A phenylalanine on a helix is the most distinctive residue of this site on the phage gp6-like head-tail connector protein from a Candidatus Bathyarchaeota archaeon. The binder is a nanobody, numbered sequentially along its chain rather than by an antibody scheme. All structures and binding outcomes here are computed, and none is measured.

Target: MVQVTVDRVRSKLNLTADDIPDSTVEAHIGDAAAWLTGEIGSTLNPEDCTEEERLAIEQLAAVYCYLTVTGTEATGYSVALTGLSFSGPAEKVAQIEFLRDQVLSFVKRRKHSDSGILSLEGK

Starting nanobody: QVQLVESGGGLVQPGRSLRLSCAASGYTSSFQIMAWYRQAPGKQRELVASIFSDGRTYYADSVKGRFTISRDNGKNTVYLQMNSLKPEDTAVYYCNVDLSDYWGQGTQVTVSS

Predicted complex (target, then binder):
């Protein structure tokens, strides 16, 4: 079991403490874990999780950090991740879209595994 | 678990060219993003170029027009063609896949007159 850290979240996008303070990153980690918990129906603990769960929480927390750094309000977490739009330099936007897509893929795998109804090939 | 092996660095004069290679192994057969980063002494690691599995490429402004990233998906290998090298390109170059935490030893590029 592993844990999510502020430094690991920042490093996903090459962010520094000057870009975003520790307390804000910690809040985003909490929000990411809570969102994922709600989506998959099982509790994800950022302080004690599997490596796959840590990666998903880190990736989603990094998406939230990017929204903060670019001045986008993060109040729309009830909006599907596919509805988020990102602004900024093209390489950063592409990285964020990748992270979002990885999170969505994780959610689909966990829902499919739990439900037993859908297969990845059927999607 | 991913292993990354960078190669192709060296000492060159300004205006010359180098080609870097990085082989990725220990994961499944494809990565969505392959990228080159560099780190100069006392500086943070920075993104140099990235290439996506669909062919999209991105470059840092400081290297745009001089560097070209490419990939061979069959070999899980990413390349960086570096033309018109400048002293400010001096750094250890690292490759990365899928924005992962796995890093290799890197390959030193030194541009000095």
């Amino acid at each position: 079991m592993v844990q999510v850290t502020v430094d690991r979240v920042r490093s996903k996008l090459n962010l520094t403490a000057d870009d975003i303070p520790d307390s804000t990153v910690e809040a985003h980690i909490g929000d990411a874990a809570a969102w994922l918990t709600g989506e998959i129906g099982s509790t994800l603990n950022p302080e004690d999780c599997t490596e796959e769960e840590r990666l998903a929480i880190e990736q989603l927390a990094a998406v939230y950090c990017y929204l903060t750094v670019t001045g986008t309000e993060a109040t729309g977490y009830s909006v599907a991740l596919t509805g988020l739009s990102f602004s900024g330099p093209a390489e950063k936007v592409a990285q964020i879209e990748f992270l979002r897509d990885q999170v969505l893929s994780f959610v689909k795998r966990r829902k499919h595994s739990d439900s037993g109804i859908l297969s990845l090939e059927g999607k | 678990q991913v292993q990354l092996v960078e190669s192709g660095g060296g000492l060159v004069q300004p205006g010359r060219s180098l080609r870097l290679s990085c082989a990725a192994s220990g994961y499944t057969s494809s990565f969505q993003i392959m990228a080159w980063y560099r780190q100069a002494p006392g500086k943070q690691r920075e993104l140099v170029a990235s290439i996506f599995s669909d062919g999209r490429t991105y470059y840092a402004d400081s290297v745009k027009g001089r560097f070209t990233i490419s990939r061979d998906n069959g070999k899980n290998t990413v390349y960086l063609q570096m033309n018109s090298l400048k002293p400010e390109d001096t750094a250890v170059y690292y490759c990365n896949v899928d924005l992962s935490d796995y890093w290799g030893q890197g390959t030193q590029v030194t541009v000095s007159s």

Each round alters the parent sequence, the best design so far, which stays in place unless a replacement is named.

## Round 1: Leu99 and Asp101

Problem: If the binder carries Leu99 to Ile and Asp101 to Tyr in CDR3, does binding get stronger?

Solution: No, it is predicted to weaken greatly. Binder Leu99 packs against target Gln95, Phe98 and Leu99 and makes a backbone hydrogen bond to Lys12. Binder Asp101 forms salt bridges with target Arg8 and Lys12. The variant has no reliable pose, and either the altered branching or the lost charge could be responsible.

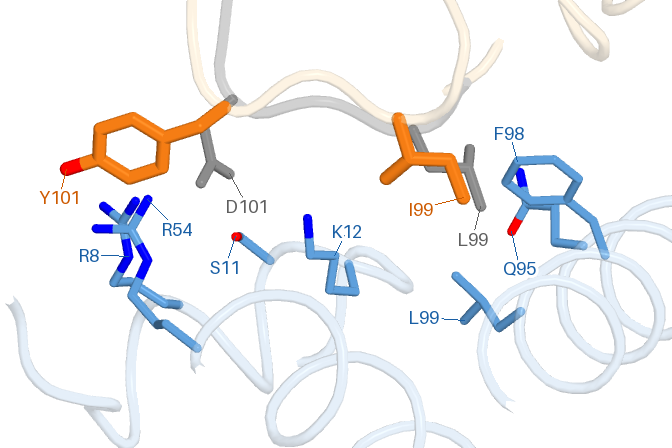
Leu99 to Ile and Asp101 to Tyr near target Arg8, Lys12 and Phe98, with old side chains gray, new ones orange and target residues blue. The close-ups each come from a single predicted structure, whose polar contacts are dashed; the description keeps to bonds found in a majority of the models.

## Round 2: Ile33 and Ser100

Problem: Do Ile33 to Phe in CDR1 and Ser100 to Thr in CDR3 strengthen, weaken or preserve binding?

Solution: They weaken it, by this estimate. Binder Ile33 rests against target Phe98, while Ser100 only grazes target Lys12. Both replacements add bulk, but the uncertain pose leaves their separate effects unknown.

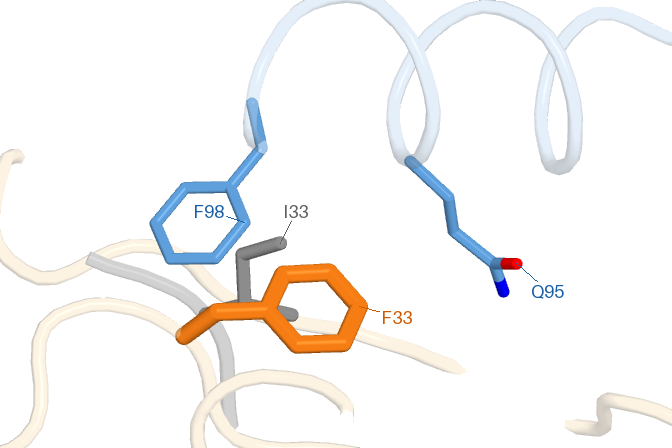
Ile33 to Phe beside target Gln95 and Phe98.

## Round 3: Asp101

Problem: Say we engineer Asp101 to Glu into the binder. Gain, loss or no real change?

Solution: A predicted gain, and this becomes the parent sequence. Glutamate keeps the salt bridge to target Arg8, adds packing against it, and trades target Lys12 for Arg54. Its extra carbon probably helps it reach these arginines, although target Glu58 remains an unfavorable like charge nearby.

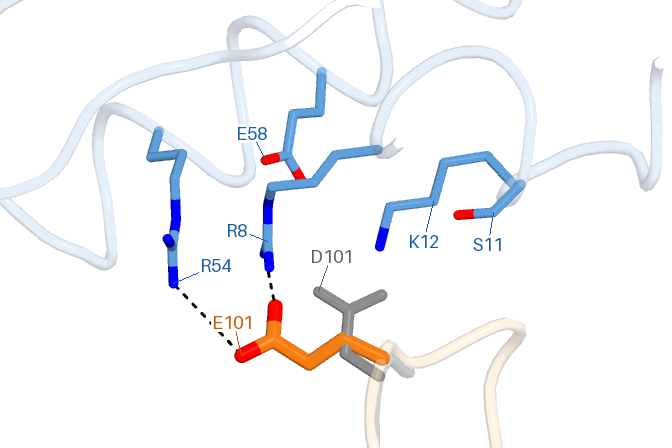
Asp101 to Glu among target Arg8, Lys12, Arg54 and Glu58.

## Round 4: Tyr58 and Glu101

Problem: Could Tyr58 to Gln in CDR2, with Glu101 to Arg, give the binder a tighter hold?

Solution: No, a much looser hold is expected, with no dependable pose. Binder Tyr58 covers target Ala90, Glu91 and Ala94, a patch that polar glutamine may suit poorly. Arginine also puts positive charge where Glu101 pairs with target arginines. Either could hurt.

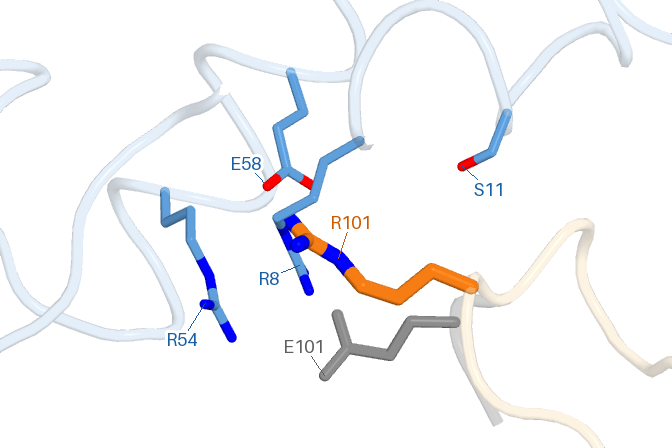
Glu101 to Arg near target Arg8, Arg54 and Glu58.

## Round 5: Ile33

Problem: If the binder carries Ile33 to Phe alone, does binding get stronger?

Solution: No, predicted binding falls sharply. Isoleucine's contact with target Phe98 gives way to an unsettled pose, suggesting that a second ring fits badly here. Contacts do not explain why the loss is milder alongside Thr100 in round 2.

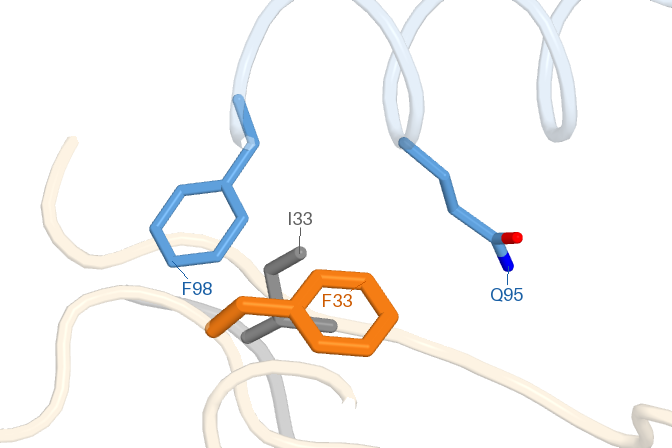
Ile33 to Phe next to target Gln95 and Phe98.

## Round 6: Ile33 and Glu101

Problem: What is the best estimate for the binder with Ile33 to Gly and Glu101 to Arg?

Solution: Binding weakens, by this estimate, and the pose shifts. Gly33 gives up packing on target Phe98 and makes a backbone hydrogen bond to target Gln102. Arg101 leaves target Arg8 and Arg54 for a salt bridge with Asp7 and packing on Ser11. Binder Gln32 loses target Phe98, and binder Arg45 loses target Asn14. The new contacts apparently fail to compensate.

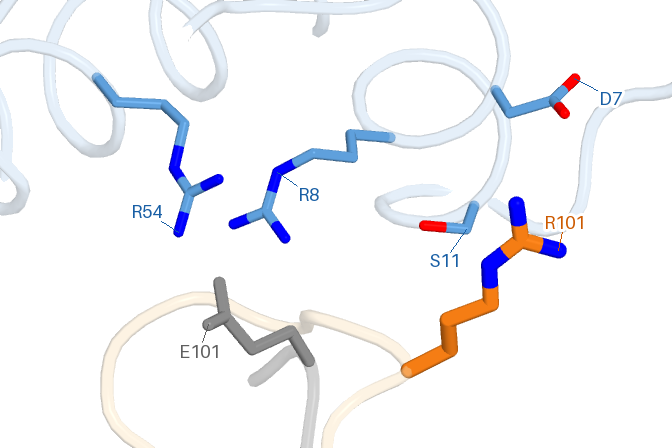
Glu101 to Arg among target Asp7, Arg8, Ser11 and Arg54.

## Round 7: Ser50

Problem: Say we engineer Ser50 to Asn into CDR2. Gain, loss or no real change?

Solution: A computed gain, carried forward as the parent sequence. Serine has no steady contact, whereas the longer asparagine hydrogen-bonds to the backbone of target Glu91 and to Gln95, against which it also packs. Binder Tyr37 and Leu47 now engage target Gln95 too, and binder Phe52 reaches target Phe98. This network seems to outweigh Glu101 losing its bridge to target Arg54.

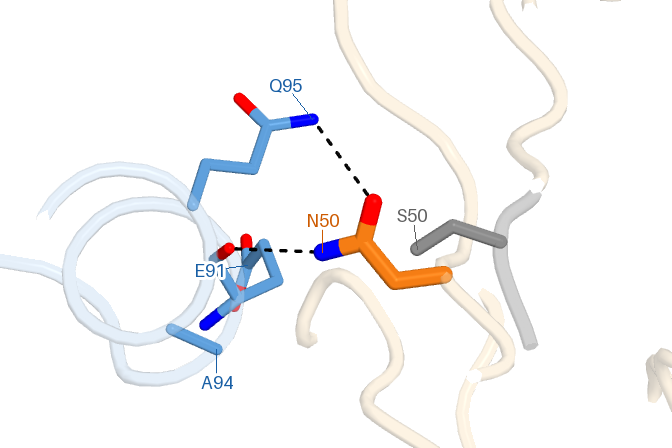
Ser50 to Asn beside target Glu91, Ala94 and Gln95.

## Round 8: Tyr58

Problem: Could Tyr58 to Arg give the binder a tighter hold?

Solution: No, the modelled hold is far looser. Tyrosine's packing on target Ala90, Glu91 and Ala94 goes, and no clear pose emerges. Despite the nearby glutamate, this patch seems to prefer nonpolar contact to positive charge.

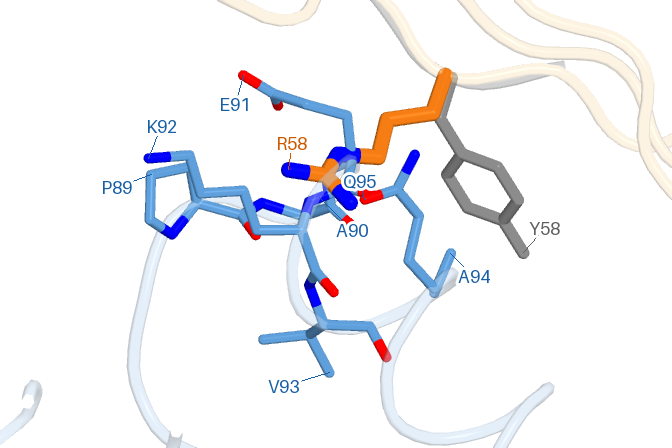
Tyr58 to Arg over target Ala90, Glu91 and Ala94.

## Round 9: Glu101

Problem: If the binder carries Glu101 to Ile, does binding get stronger?

Solution: No, it is predicted to weaken greatly, and the pose becomes uncertain. Isoleucine cannot replace the salt bridge to target Arg8, which suggests that the negative charge matters.

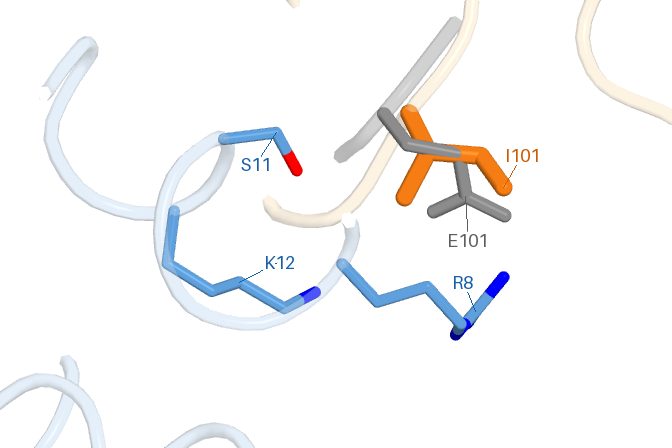
Glu101 to Ile near target Arg8, Ser11 and Lys12.

## Round 10: Asn50

Problem: Does Asn50 to Lys in the binder strengthen, weaken or preserve binding?

Solution: It weakens it greatly, by this estimate, leaving no trustworthy pose. Asparagine's compact amide can both donate and accept hydrogen bonds at target Glu91 and Gln95. Lysine only donates, and is probably too long for this spot.

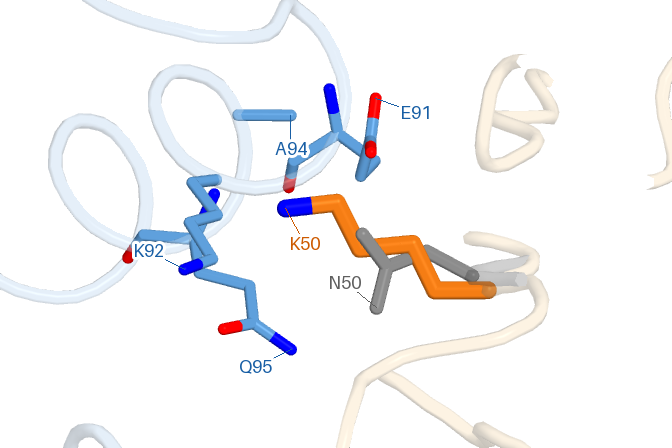
Asn50 to Lys near target Glu91 and Gln95.

## Round 11: Tyr58 and Asp98

Problem: Say we engineer Tyr58 to Arg, plus Asp98 to Tyr in CDR3. Gain, loss or no real change?

Solution: A large predicted loss, without a settled pose. The changes disturb binder Tyr58 on the target's alanine patch and binder Asp98 against target Phe98. Arg58 is damaging alone, so this says little about Tyr98 except that it offers no rescue.

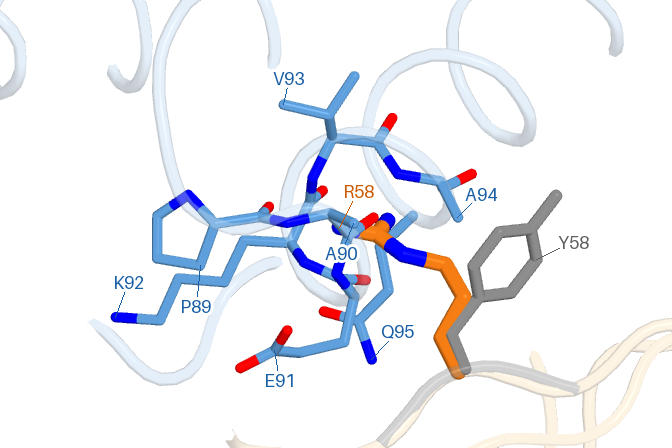
Tyr58 to Arg facing target Ala90, Glu91 and Ala94.

## Round 12: Asp98 and Leu99

Problem: Could Asp98 to Glu and Leu99 to Tyr give the binder a tighter hold?

Solution: No, a far looser hold is predicted, with no reliable pose. Both original residues touch target Phe98, and the leucine also meets target Lys12, Gln95 and Leu99. Larger side chains may crowd this area, though neither change is tested alone.

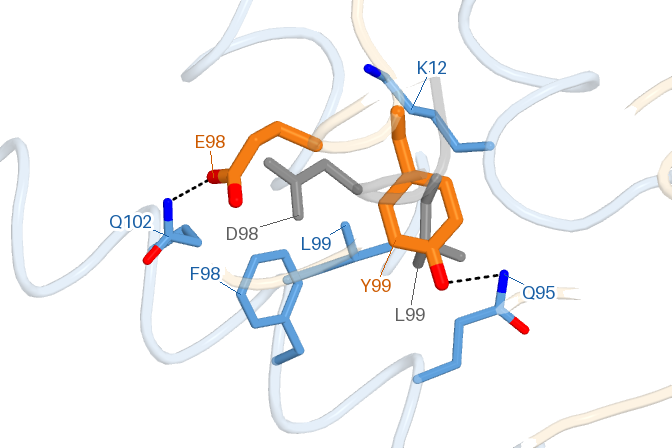
Leu99 to Tyr and Asp98 to Glu near target Lys12, Gln95, Phe98 and Leu99.

## Round 13: Ile33 and Tyr58

Problem: If the binder carries Ile33 to Leu and Tyr58 to Val, does binding get stronger?

Solution: Yes, it is predicted to, and both changes enter the parent sequence. Leu33 still packs on target Phe98, and Val58 still covers target Ala90, Glu91 and Ala94. Binder Ala60 gains packing on target Glu91 and binder Leu99 on target Lys12, while binder Asp98 eases away from target Phe98. The surfaces may fit more closely, but neither change can be credited separately.

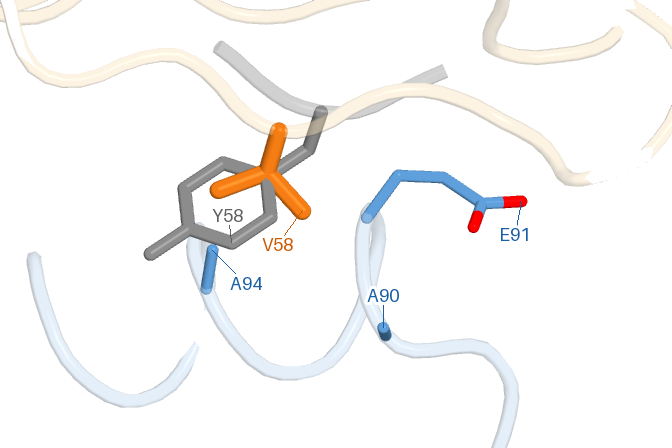
Tyr58 to Val against target Ala90, Glu91 and Ala94.

## Round 14: Asp98

Problem: What is the best estimate for Asp98 to Pro in the binder?

Solution: Binding weakens greatly, by this estimate, and the pose is doubtful. Asp98 only brushes target Lys12 and Phe98, so contacts hardly explain this. Proline restricts the backbone and may distort CDR3 just before binder Leu99.

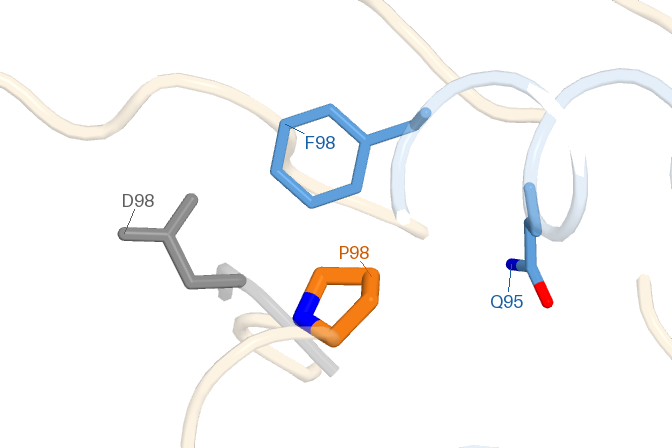
Asp98 to Pro near target Gln95 and Phe98.

## Round 15: Leu33 and Glu101

Problem: Say we engineer Leu33 to Pro and Glu101 to Asp into the binder. Gain, loss or no real change?

Solution: A large computed loss, with no clear pose. Proline may disrupt the backbone and the packing on target Phe98, while aspartate shortens the reach toward target Arg8. Aspartate makes that bridge in the starting design, so proline is the likelier, though unproven, cause.

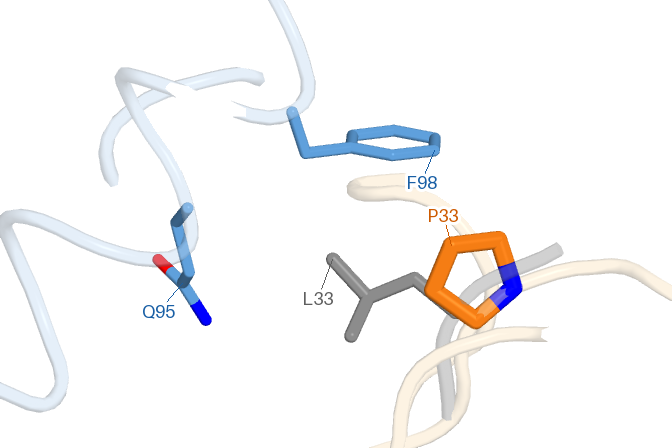
Leu33 to Pro beside target Gln95 and Phe98.

## Round 16: Asn50

Problem: Could Asn50 to Ser give the binder a tighter hold?

Solution: No, the predicted hold is much looser. Serine keeps a hydrogen bond to target Gln95 but misses the Glu91 backbone, and binder Val58 loses target Ala90. Bridging both partners appears to be what makes asparagine valuable.

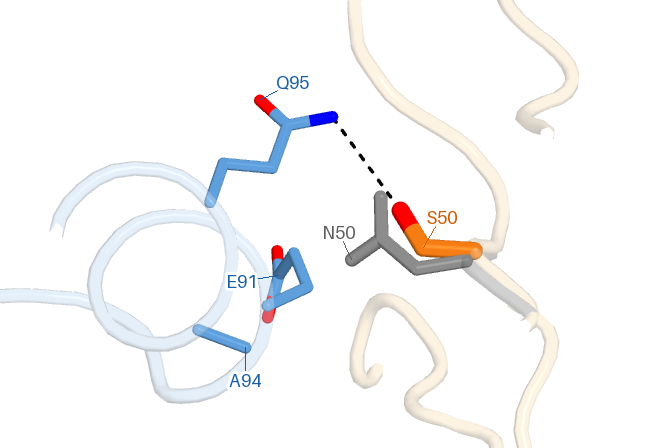
Asn50 to Ser beside target Glu91, Ala94 and Gln95.

## Round 17: Glu101

Problem: If the binder carries Glu101 to Tyr, does binding get stronger?

Solution: No, predicted binding drops steeply, and the pose is unresolved. An aromatic ring can stack against arginine, but here it seems a poor substitute for the salt bridge to target Arg8.

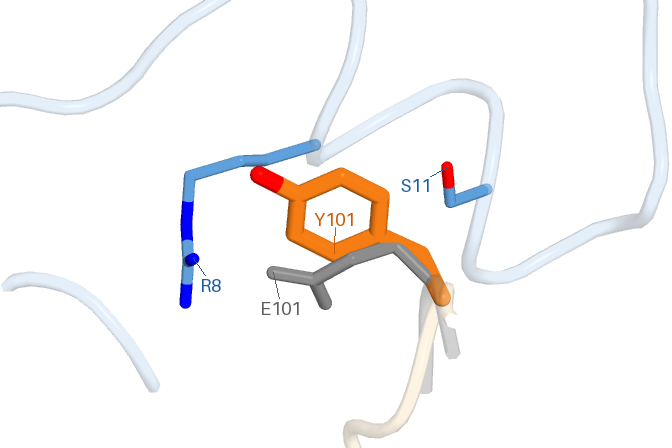
Glu101 to Tyr near target Arg8 and Ser11.

## What the target wants

The best design comes from round 13 and carries Ile33 to Leu, Ser50 to Asn, Tyr58 to Val and Asp101 to Glu. It is predicted to bind far better than the start, with a confidently modelled interface.

Final nanobody: QVQLVESGGGLVQPGRSLRLSCAASGYTSSFQLMAWYRQAPGKQRELVANIFSDGRTVYADSVKGRFTISRDNGKNTVYLQMNSLKPEDTAVYYCNVDLSEYWGQGTQVTVSS

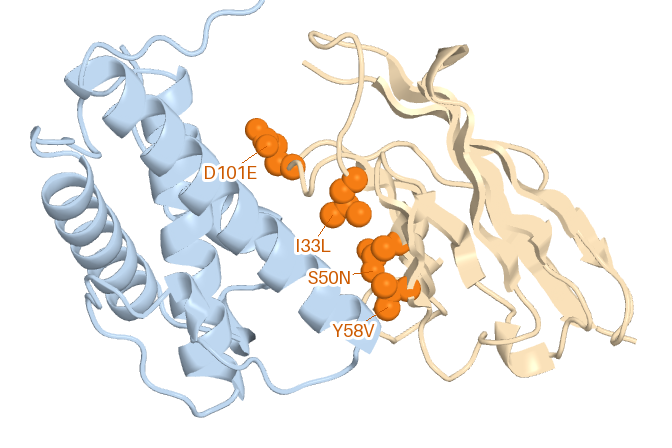
The final complex, with the target pale blue, the binder pale orange and side chains that differ from the start as orange spheres.

The predictions favor surrounding target Phe98 with binder Gln32, Leu33, Phe52 and Leu99, with a medium aliphatic side chain at 33. They favor asparagine at binder 50 to link target Glu91 and Gln95, a nonpolar surface such as valine at 58 over the target alanines, and glutamate at 101 for target Arg8. Binder framework residues Tyr37, Arg45, Leu47 and Ala60, never varied here, add contacts around target Asn14, Glu91 and Gln95.

In the binder, the predictions argue against phenylalanine at 33, serine or lysine at 50, arginine at 58, proline at 98 and losing the negative charge at 101. They also favor keeping binder Leu99, although its replacements are tested only alongside other changes.